# Pairing strands with a Bacillaceae cytoskeletal protein

An exposed β-strand poses a chemical problem: water already satisfies its free backbone amides and carbonyls, so a binder must replace those hydrogen bonds in register while fitting its side chains around the strand's own. Here the target was a polymer-forming cytoskeletal protein from Bacillaceae, and the site mixed hydrophobic residues with glycines and charged groups. All the structures and outcomes described here came from computation, and none was measured in an experiment.

Target sequence: MLKGKKSEKVIDTIIGKETVIEGKIKLPTSLRVDGKIYGEVDCSGDVFIGKSGYVEPTIKAKNITIAGEVKGDIYTSEKVYIQPNGSLTGSATSKGIIVEDGGVFNGKSTIEIKDSKTTSKKKKNETTATETPASNG

Starting minibinder: QRRYLEAYVNFRARKIEGKKPRPVHAVEFDKDTDKGYAMLLRQRENGAWELSAEEISKEEYEALQ

Here is the predicted structure of the unmutated complex.
């Protein structure tokens, strides 16, 4: 149990409920948003949009958790989590979207197919024929 | 090389409304490999819904048409 507990989940920045930001925020860590952001959020870690939080038009992060409201495009390297009363309108690129009871997702979902060793035609078309070994289980 | 599926989704997670959400939101088929791909909505053990993308067989693809 001690192994793997050393996640790098450091939240260095919290945008308070009364705060409104216009512009780009770029962080190497994680961010909690309880205020409003109009601009681009670019975190290497996780982004948490609290119940009072609002972000548009863009979020880039590892994981994104939404208890508040996001309007626009989100790009994740992992997953999107929409908590009760959380709302995403726009688009999401992810490895999957998890929606809890009361959550809402309305828009375009672009989801990575789990078998990363497989080459299958979808976009790009660089390797249309799959000559690689068995790609999925 | 990453593979993606795209679909427009209008999803509201509400148990009380009593209706099962649609389980399949997109499908594609690759004739060169005889493999299909589907965007699926499944319920996790904790009751949350997960929208994900995975490979399906040609037979599964045809059954969804």
């Amino acid at each position: 149990m001690l192994k793997g507990k050393k996640s790098e989940k450091v939240i260095d920045t919290i945008i308070g409920k009364e705060t409104v930001i216009e512009g780009k925020i770029k962080l190497p860590t994680s961010l909690r948003v309880d205020g409003k952001i109009y601009g681009e959020v670019d975190c290497s870690g996780d982004v948490f949009i609290g119940k009072s939080g609002y972000v548009e038009p863009t979020i880039k992060a590892k994981n994104i958790t939404i208890a508040g409201e996001v309007k626009g495009d989100i790009y994740t390297s992992e997953k999107v989590y929409i908590q009760p009363n959380g709302s995403l309108t726009g688009s999401a690129t992810s490895k999957g979207i998890i929606v809890e009871d009361g959550g809402v997702f309305n828009g375009k979902s672009t989801i990575e197919i789990k078998d990363s060793k497989t080459t299958s035609k979808k976009k790009k078309n660089e390797t249309t024929a799959t000559e690689t070994p068995a790609s999925n289980g | 090389q990453r593979r993606y599926l795209e679909a427009y989704v209008n999803f509201r997670a509400r148990k009380i409304e009593g209706k099962k959400p649609r389980p399949v939101h997109a499908v594609e088929f690759d004739k060169d490999t005889d493999k299909g791909y589907a965007m699926l909505l499944r319920q996790r053990e904790n009751g949350a819904w997960e929208l994900s993308a995975e490979e399906i067989s040609k037979e599964e693809y045809e059954a969804l048409q």

Residues numbered up to 65 belong to the binder, and all those with higher numbers belong to the target. In the starting model, the binder's strand 1 and its adjoining loops ran antiparallel to the target from I113 back to D101. Strand 4 made backbone hydrogen bonds with I97, V99 and K114, while Y37 and M39 reached in from strand 3. Each variant was built on, and compared with, the best design so far, called the incumbent.

## The margins of the paired strands

R12->Y + E55->L left computed binding about level. The tyrosine lay against V104 as the arginine had, suggesting that this contact did not need a positive charge. At the end of strand 4, leucine only grazed I113, K114 and D115, where glutamate had grazed I113. A13 lost its backbone hydrogen bond to G102, and the starting design remained the incumbent.

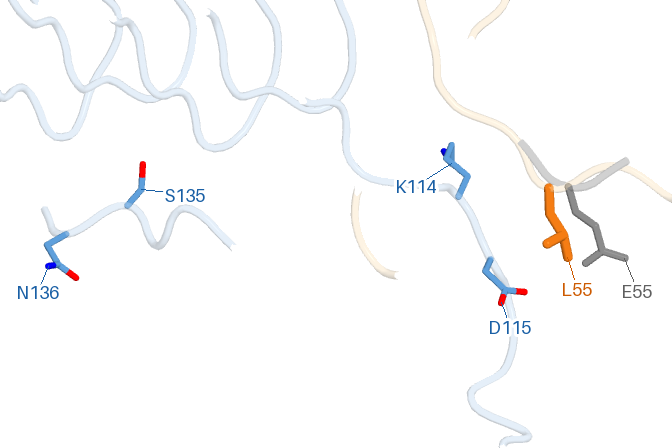
E55->L near target K114 and D115, with the old side chain gray, the new one orange and target residues blue. Dashes in these pictures mark polar contacts in a single prediction; the discussion ignores those that don't recur across predictions.

Y4->H + A53->E produced a large predicted loss and was discarded. Y4 had covered T110, I111 and E112, while A53 had nestled against I111 and I113 and paired with the K114 backbone. The variant could not be placed with confidence, so its contacts were unknown. Putting a carboxylate between isoleucines could have been costly, but the histidine's share could not be separated out.

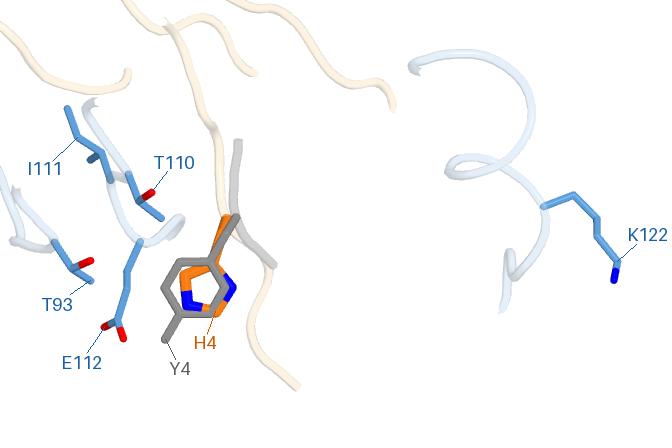
Y4->H with target T110, I111 and E112.

R2->K + P21->V gave a predicted gain and became the incumbent. Lysine kept a positive side chain against the acidic E112, and position 21, on strand 2, had no persistent target contact as either proline or valine. The binder's placement shifted, but the contacts did not explain the gain or show which mutation supplied it.

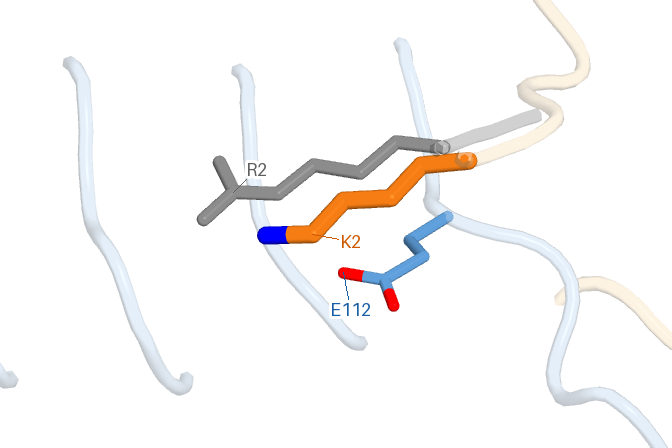
R2->K beside target E112.

## Strand 1 and its neighbours across the sheet

With Y4->K + M39->Q, computed binding went down, and the pair was dropped. The binder moved, and lysine retained only T110 from the tyrosine's patch. Glutamine still touched I111, but formed hydrogen bonds with the backbone and side chain of S109, which methionine had simply rested against. Those bonds may not have repaid the cost of taking a polar group out of water beside an isoleucine.

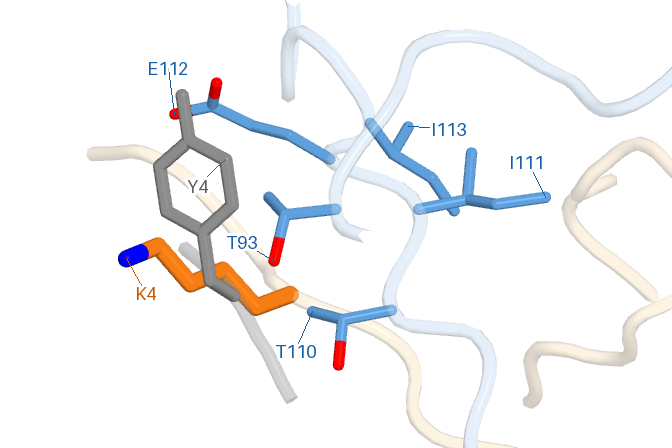
Y4->K with target T110, I111 and E112.

K2->R + Y4->P was inferior by the score and was not kept. The restored arginine left E112 and merely brushed I113 and D115, while proline touched only T110. Between them, R3 lost both its backbone hydrogen bond and its packing with I113. Proline lacks an amide hydrogen and restricts the backbone, so it may have frayed this end of the strand.

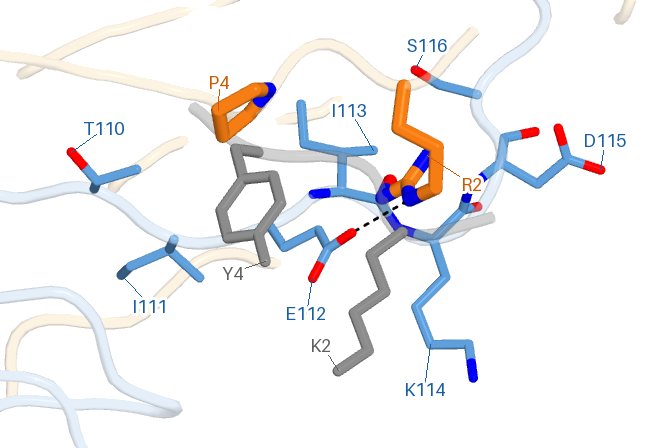
K2->R + Y4->P along target T110 to S116, with the old binder laid onto the new pose.

E50->Q + E55->S made no appreciable difference to the prediction, so the incumbent stood. Glutamine preserved the packing on I98 but gave up the salt bridge to K79. Serine lost the hydrogen bond that E55 made to S116 in the incumbent. Both polar interactions therefore looked dispensable, perhaps because water could replace them readily.

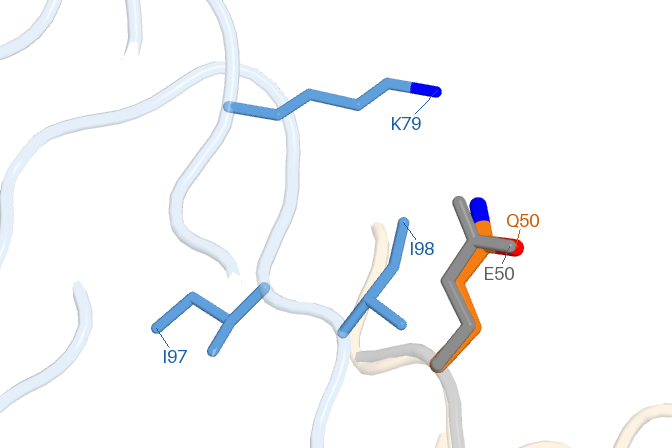
E50->Q near target K79, I97 and I98, with the old binder laid onto the new pose.

For L5->A + A7->R, the result was a large predicted loss, and neither mutation went forward. The backbone bonds from these positions to I111 and S109 survived, but A5 no longer reached I113 and R7 added no contact. The binder shifted, separating K15 from D101 and M39 from S109. Position 7 shared a face of the strand with L5 and V9, where a long, charged side chain may have been hard to accommodate.

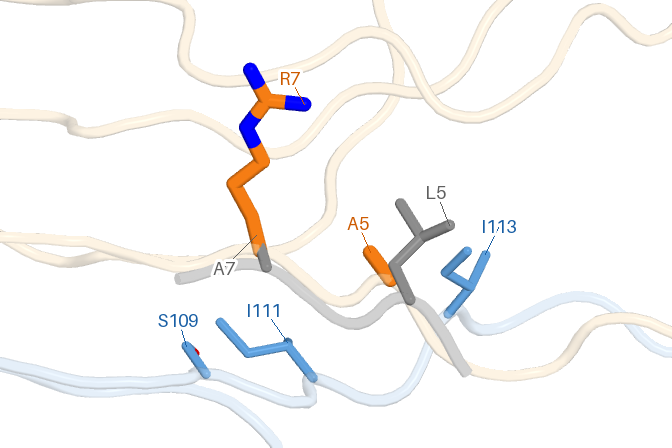
L5->A + A7->R with target S109, I111 and I113.

A7->P + A13->P sent computed binding sharply down and was rejected. A7 had paired with the backbone of S109, and A13 with those of G102 and G103 while touching V99. No reliable placement emerged for the variant. Each proline removed a backbone hydrogen donor from a position engaged in pairing, a likely cause, although neither was tested alone.

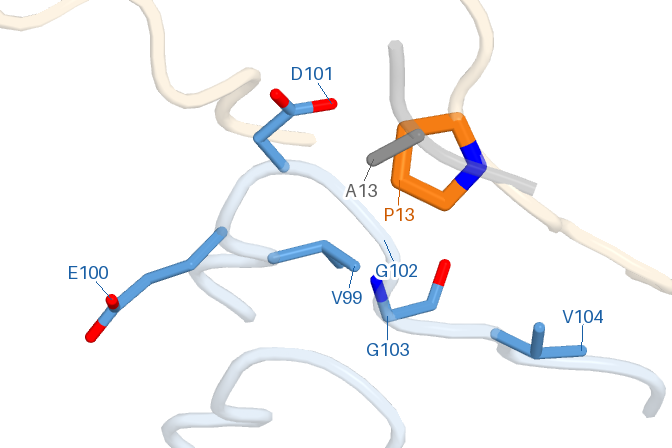
A13->P near target V99 to V104, with the variant laid onto the earlier design's pose.

Y4->L + F11->V brought a predicted loss, leaving the incumbent in place. Leucine contacted T110, E112 and K122 but missed I111. V11 kept the phenylalanine's contact with V99 and its backbone bond to F105, while K15 lost its bond to D101. Both substitutions replaced rings with smaller side chains, so reduced hydrophobic coverage was a possible explanation.

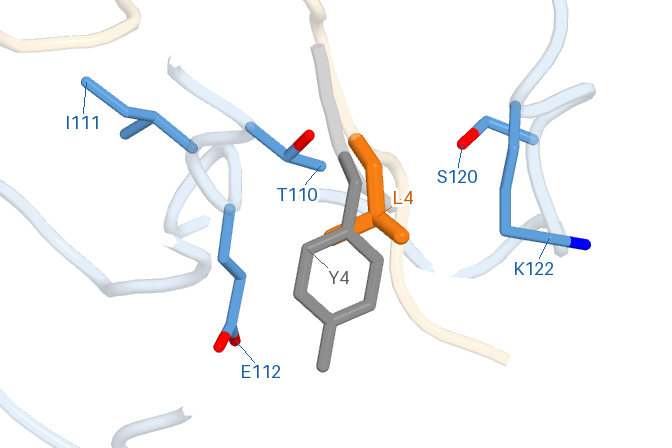
Y4->L with target T110, I111, E112 and K122, with the old binder laid onto the new pose.

## Around target V99 to V104

P23->Y + A48->I was superior by the score and took over as incumbent, carrying K2 and V21 with it. Position 23, on strand 2, made no lasting target contact before or after. At the start of strand 4, isoleucine lay against E100 as alanine had, and the binder's placement changed. A larger, β-branched residue could have steadied the strand or covered more of the glutamate's methylene groups, but the gain belonged to the pair.

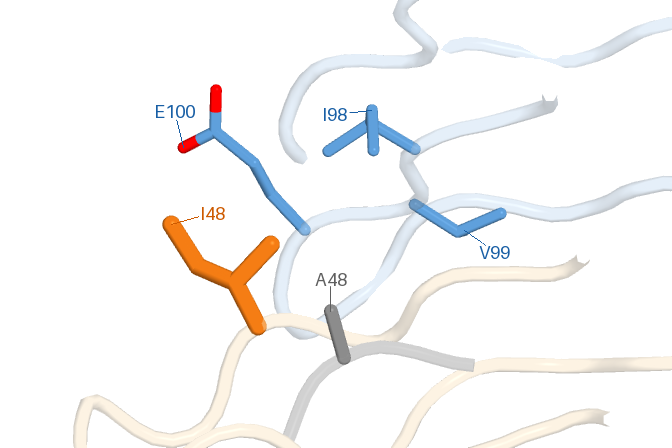
A48->I with target I98, V99 and E100.

After R12->L + W49->Y, computed binding fell steeply, and the variant was set aside. Leucine lost the contact with V104 that both arginine and tyrosine had made. Y49 kept the backbone pairing with V99 and added a hydrogen bond to D101, which also gained a backbone bond from G47. Either the missing V104 contact or the removal of the bulky indole may have outweighed these additions.

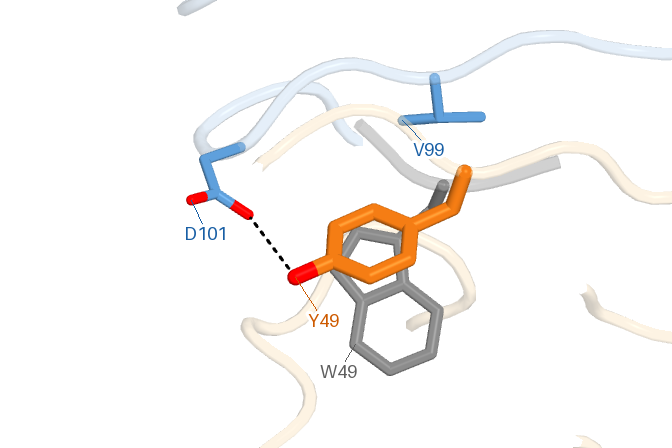
W49->Y with target V99 and D101.

## The strand face opposite V104, K108 and T110

Y4->F + A63->E was essentially tied with the incumbent by the score and did not replace it. Phenylalanine covered T110, I111 and E112 just as tyrosine had, suggesting that the hydroxyl contributed little. Position 63, in the helix, stayed clear of the target, and W49 picked up a contact with V99.

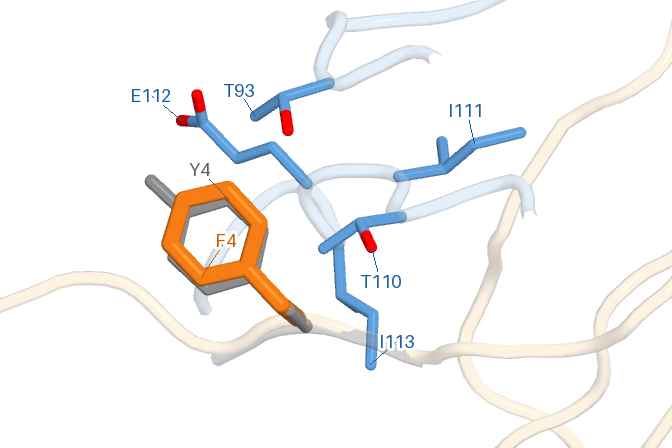
Y4->F with target T110, I111 and E112, with the old binder laid onto the new pose.

Y4->F + Y8->D also left computed binding near the incumbent's, and was not adopted. F4 again held the tyrosine's patch. Y8 had rested on K108, whereas the short aspartate only skimmed G107 and K108 in a shifted complex. No salt bridge appeared despite the opposite charges, and the ring at position 8 seemed expendable.

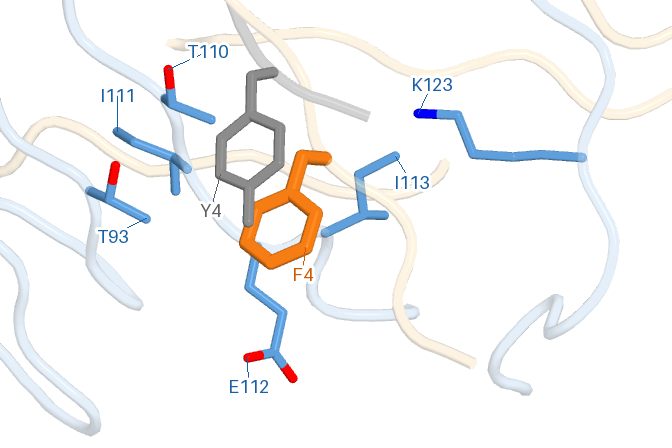
Y4->F near target T93, T110, I111 and E112.

Y4->F + R12->K yielded neither a predicted gain nor a loss, so the incumbent stayed. F4 reproduced the contacts of Y4, and lysine lay against V104, presumably through a hydrocarbon stem like arginine's. New contacts from Y8 to G107 and from W49 to V99 brought no evident benefit.

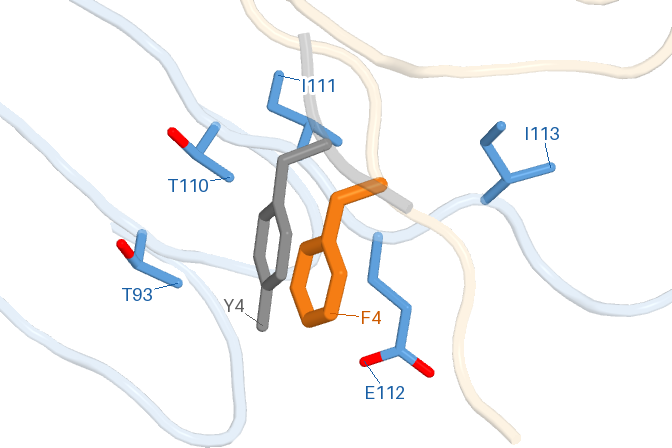
Y4->F against target T110, I111 and E112.

## The surface formed by F105, S109, I111 and I113

V9->F + E55->F lowered computed binding and was not retained. F9 kept the valine's F105 contact and G107 backbone bond, and reached S109 too. F55 settled against I113 and D115, removing a like-charge approach between E55 and D115. The binder moved, gaining a hydrogen bond from F11 to N106 and a contact from W49 to V99, but M39 left S109 and the salt bridge between E50 and K79 broke. Since other changes at 55 had been tolerated, crowding by F9 was a plausible, unproven cause.

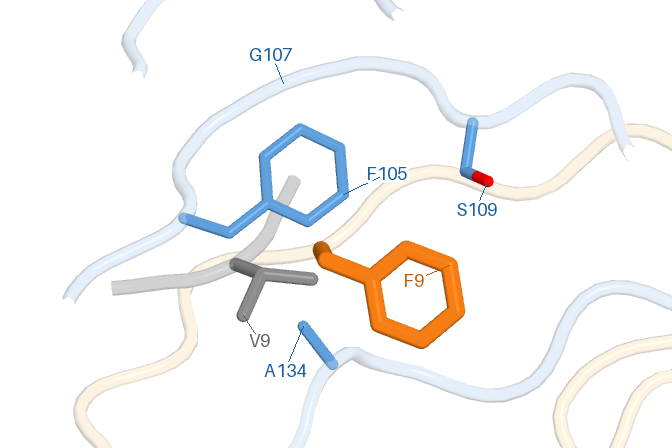
V9->F with target F105, G107 and S109.

R3->F + A53->L proved inferior by the score, and the incumbent held. F3 preserved the arginine's backbone bond and packing with I113, and L53 still met I111 and I113. However, the binder shifted: although W49 reached V99, Y4 and L51 lost I111, and L5 lost I113. Leucine may have wedged its neighbours away from the target, a reading consistent with the earlier glutamate variant at 53.

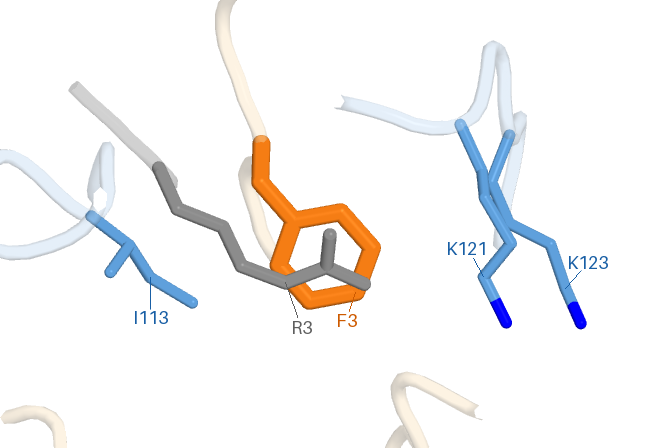
R3->F near target I113, with the old binder laid onto the new pose.

R12->T + M39->R registered a predicted loss and went no further. Threonine still touched V104. Like glutamine before it, R39 hydrogen-bonded to S109 while contacting I111. In the altered placement, Y4 reached T93, A7 added a bond to S109 and K15 leaned on D101, but L51 lost I111. Both polar replacements of M39 had thus accompanied losses, suggesting a preference for a nonpolar residue there.

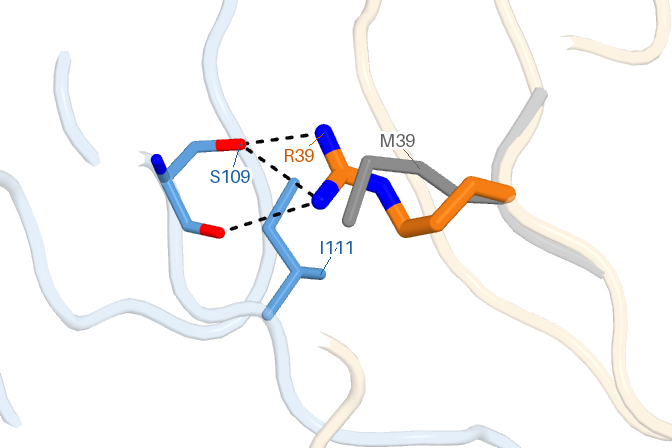
M39->R with target S109 and I111, with the old binder laid onto the new pose.

With Y4->K + L5->V, computed binding held roughly steady, and the incumbent was retained. Lysine contacted T110 and E112 but not I111, and valine kept the I111 backbone bond while losing I113. The binder shifted, bringing K15 against D101 and W49 against V99. Because K4 and a shorter residue 5 were tolerated here, suspicion for the earlier losses fell more heavily on their partners, M39->Q and A7->R.

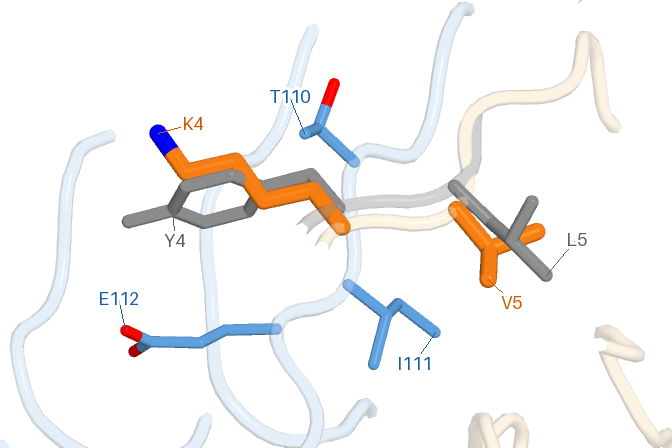
Y4->K + L5->V with target T110, I111 and E112, with the old binder laid onto the new pose.

## What this target wants from a binder

The best design overall carried R2->K + P21->V + P23->Y + A48->I. It showed a large predicted gain over the start, with a confidently modelled interface.

Final minibinder: QKRYLEAYVNFRARKIEGKKVRYVHAVEFDKDTDKGYAMLLRQRENGIWELSAEEISKEEYEALQ

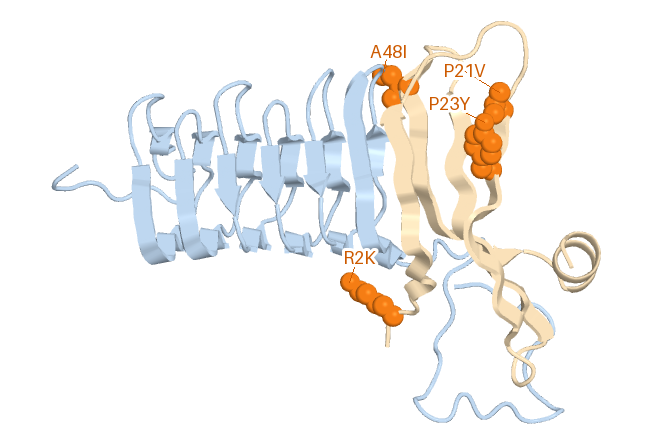
The final complex, with the target pale blue, the binder pale orange and side chains that differed from the start as orange spheres.

The predictions favored backbone pairing along both target segments: binder positions 3, 5, 7, 9, 11 and 13 with the stretch from I113 to G102, and positions 49 and 51 with V99 and I97. Around those bonds they favored nonpolar side chains of fitting size. That meant small residues at A7 and A53, valine at 9 against F105, methionine at 39 and leucine at 51 against I111, and probably the large rings of F11 and W49. These preferences were inferences, since every variant changed two positions and L51 was never varied.

Position 4 accepted tyrosine, phenylalanine or, in one pairing, lysine, and position 12 accepted arginine, lysine or tyrosine against V104. Positions 8, 50 and 55 also tolerated change. K2 beside E112 and I48 beside E100 came with the predicted gains, though each arrived with a proline replacement away from the interface that may have mattered as much. The predictions argued against proline in strand 1, bulk or charge at 7 and 53, and polar groups at 39, even when these made new hydrogen bonds.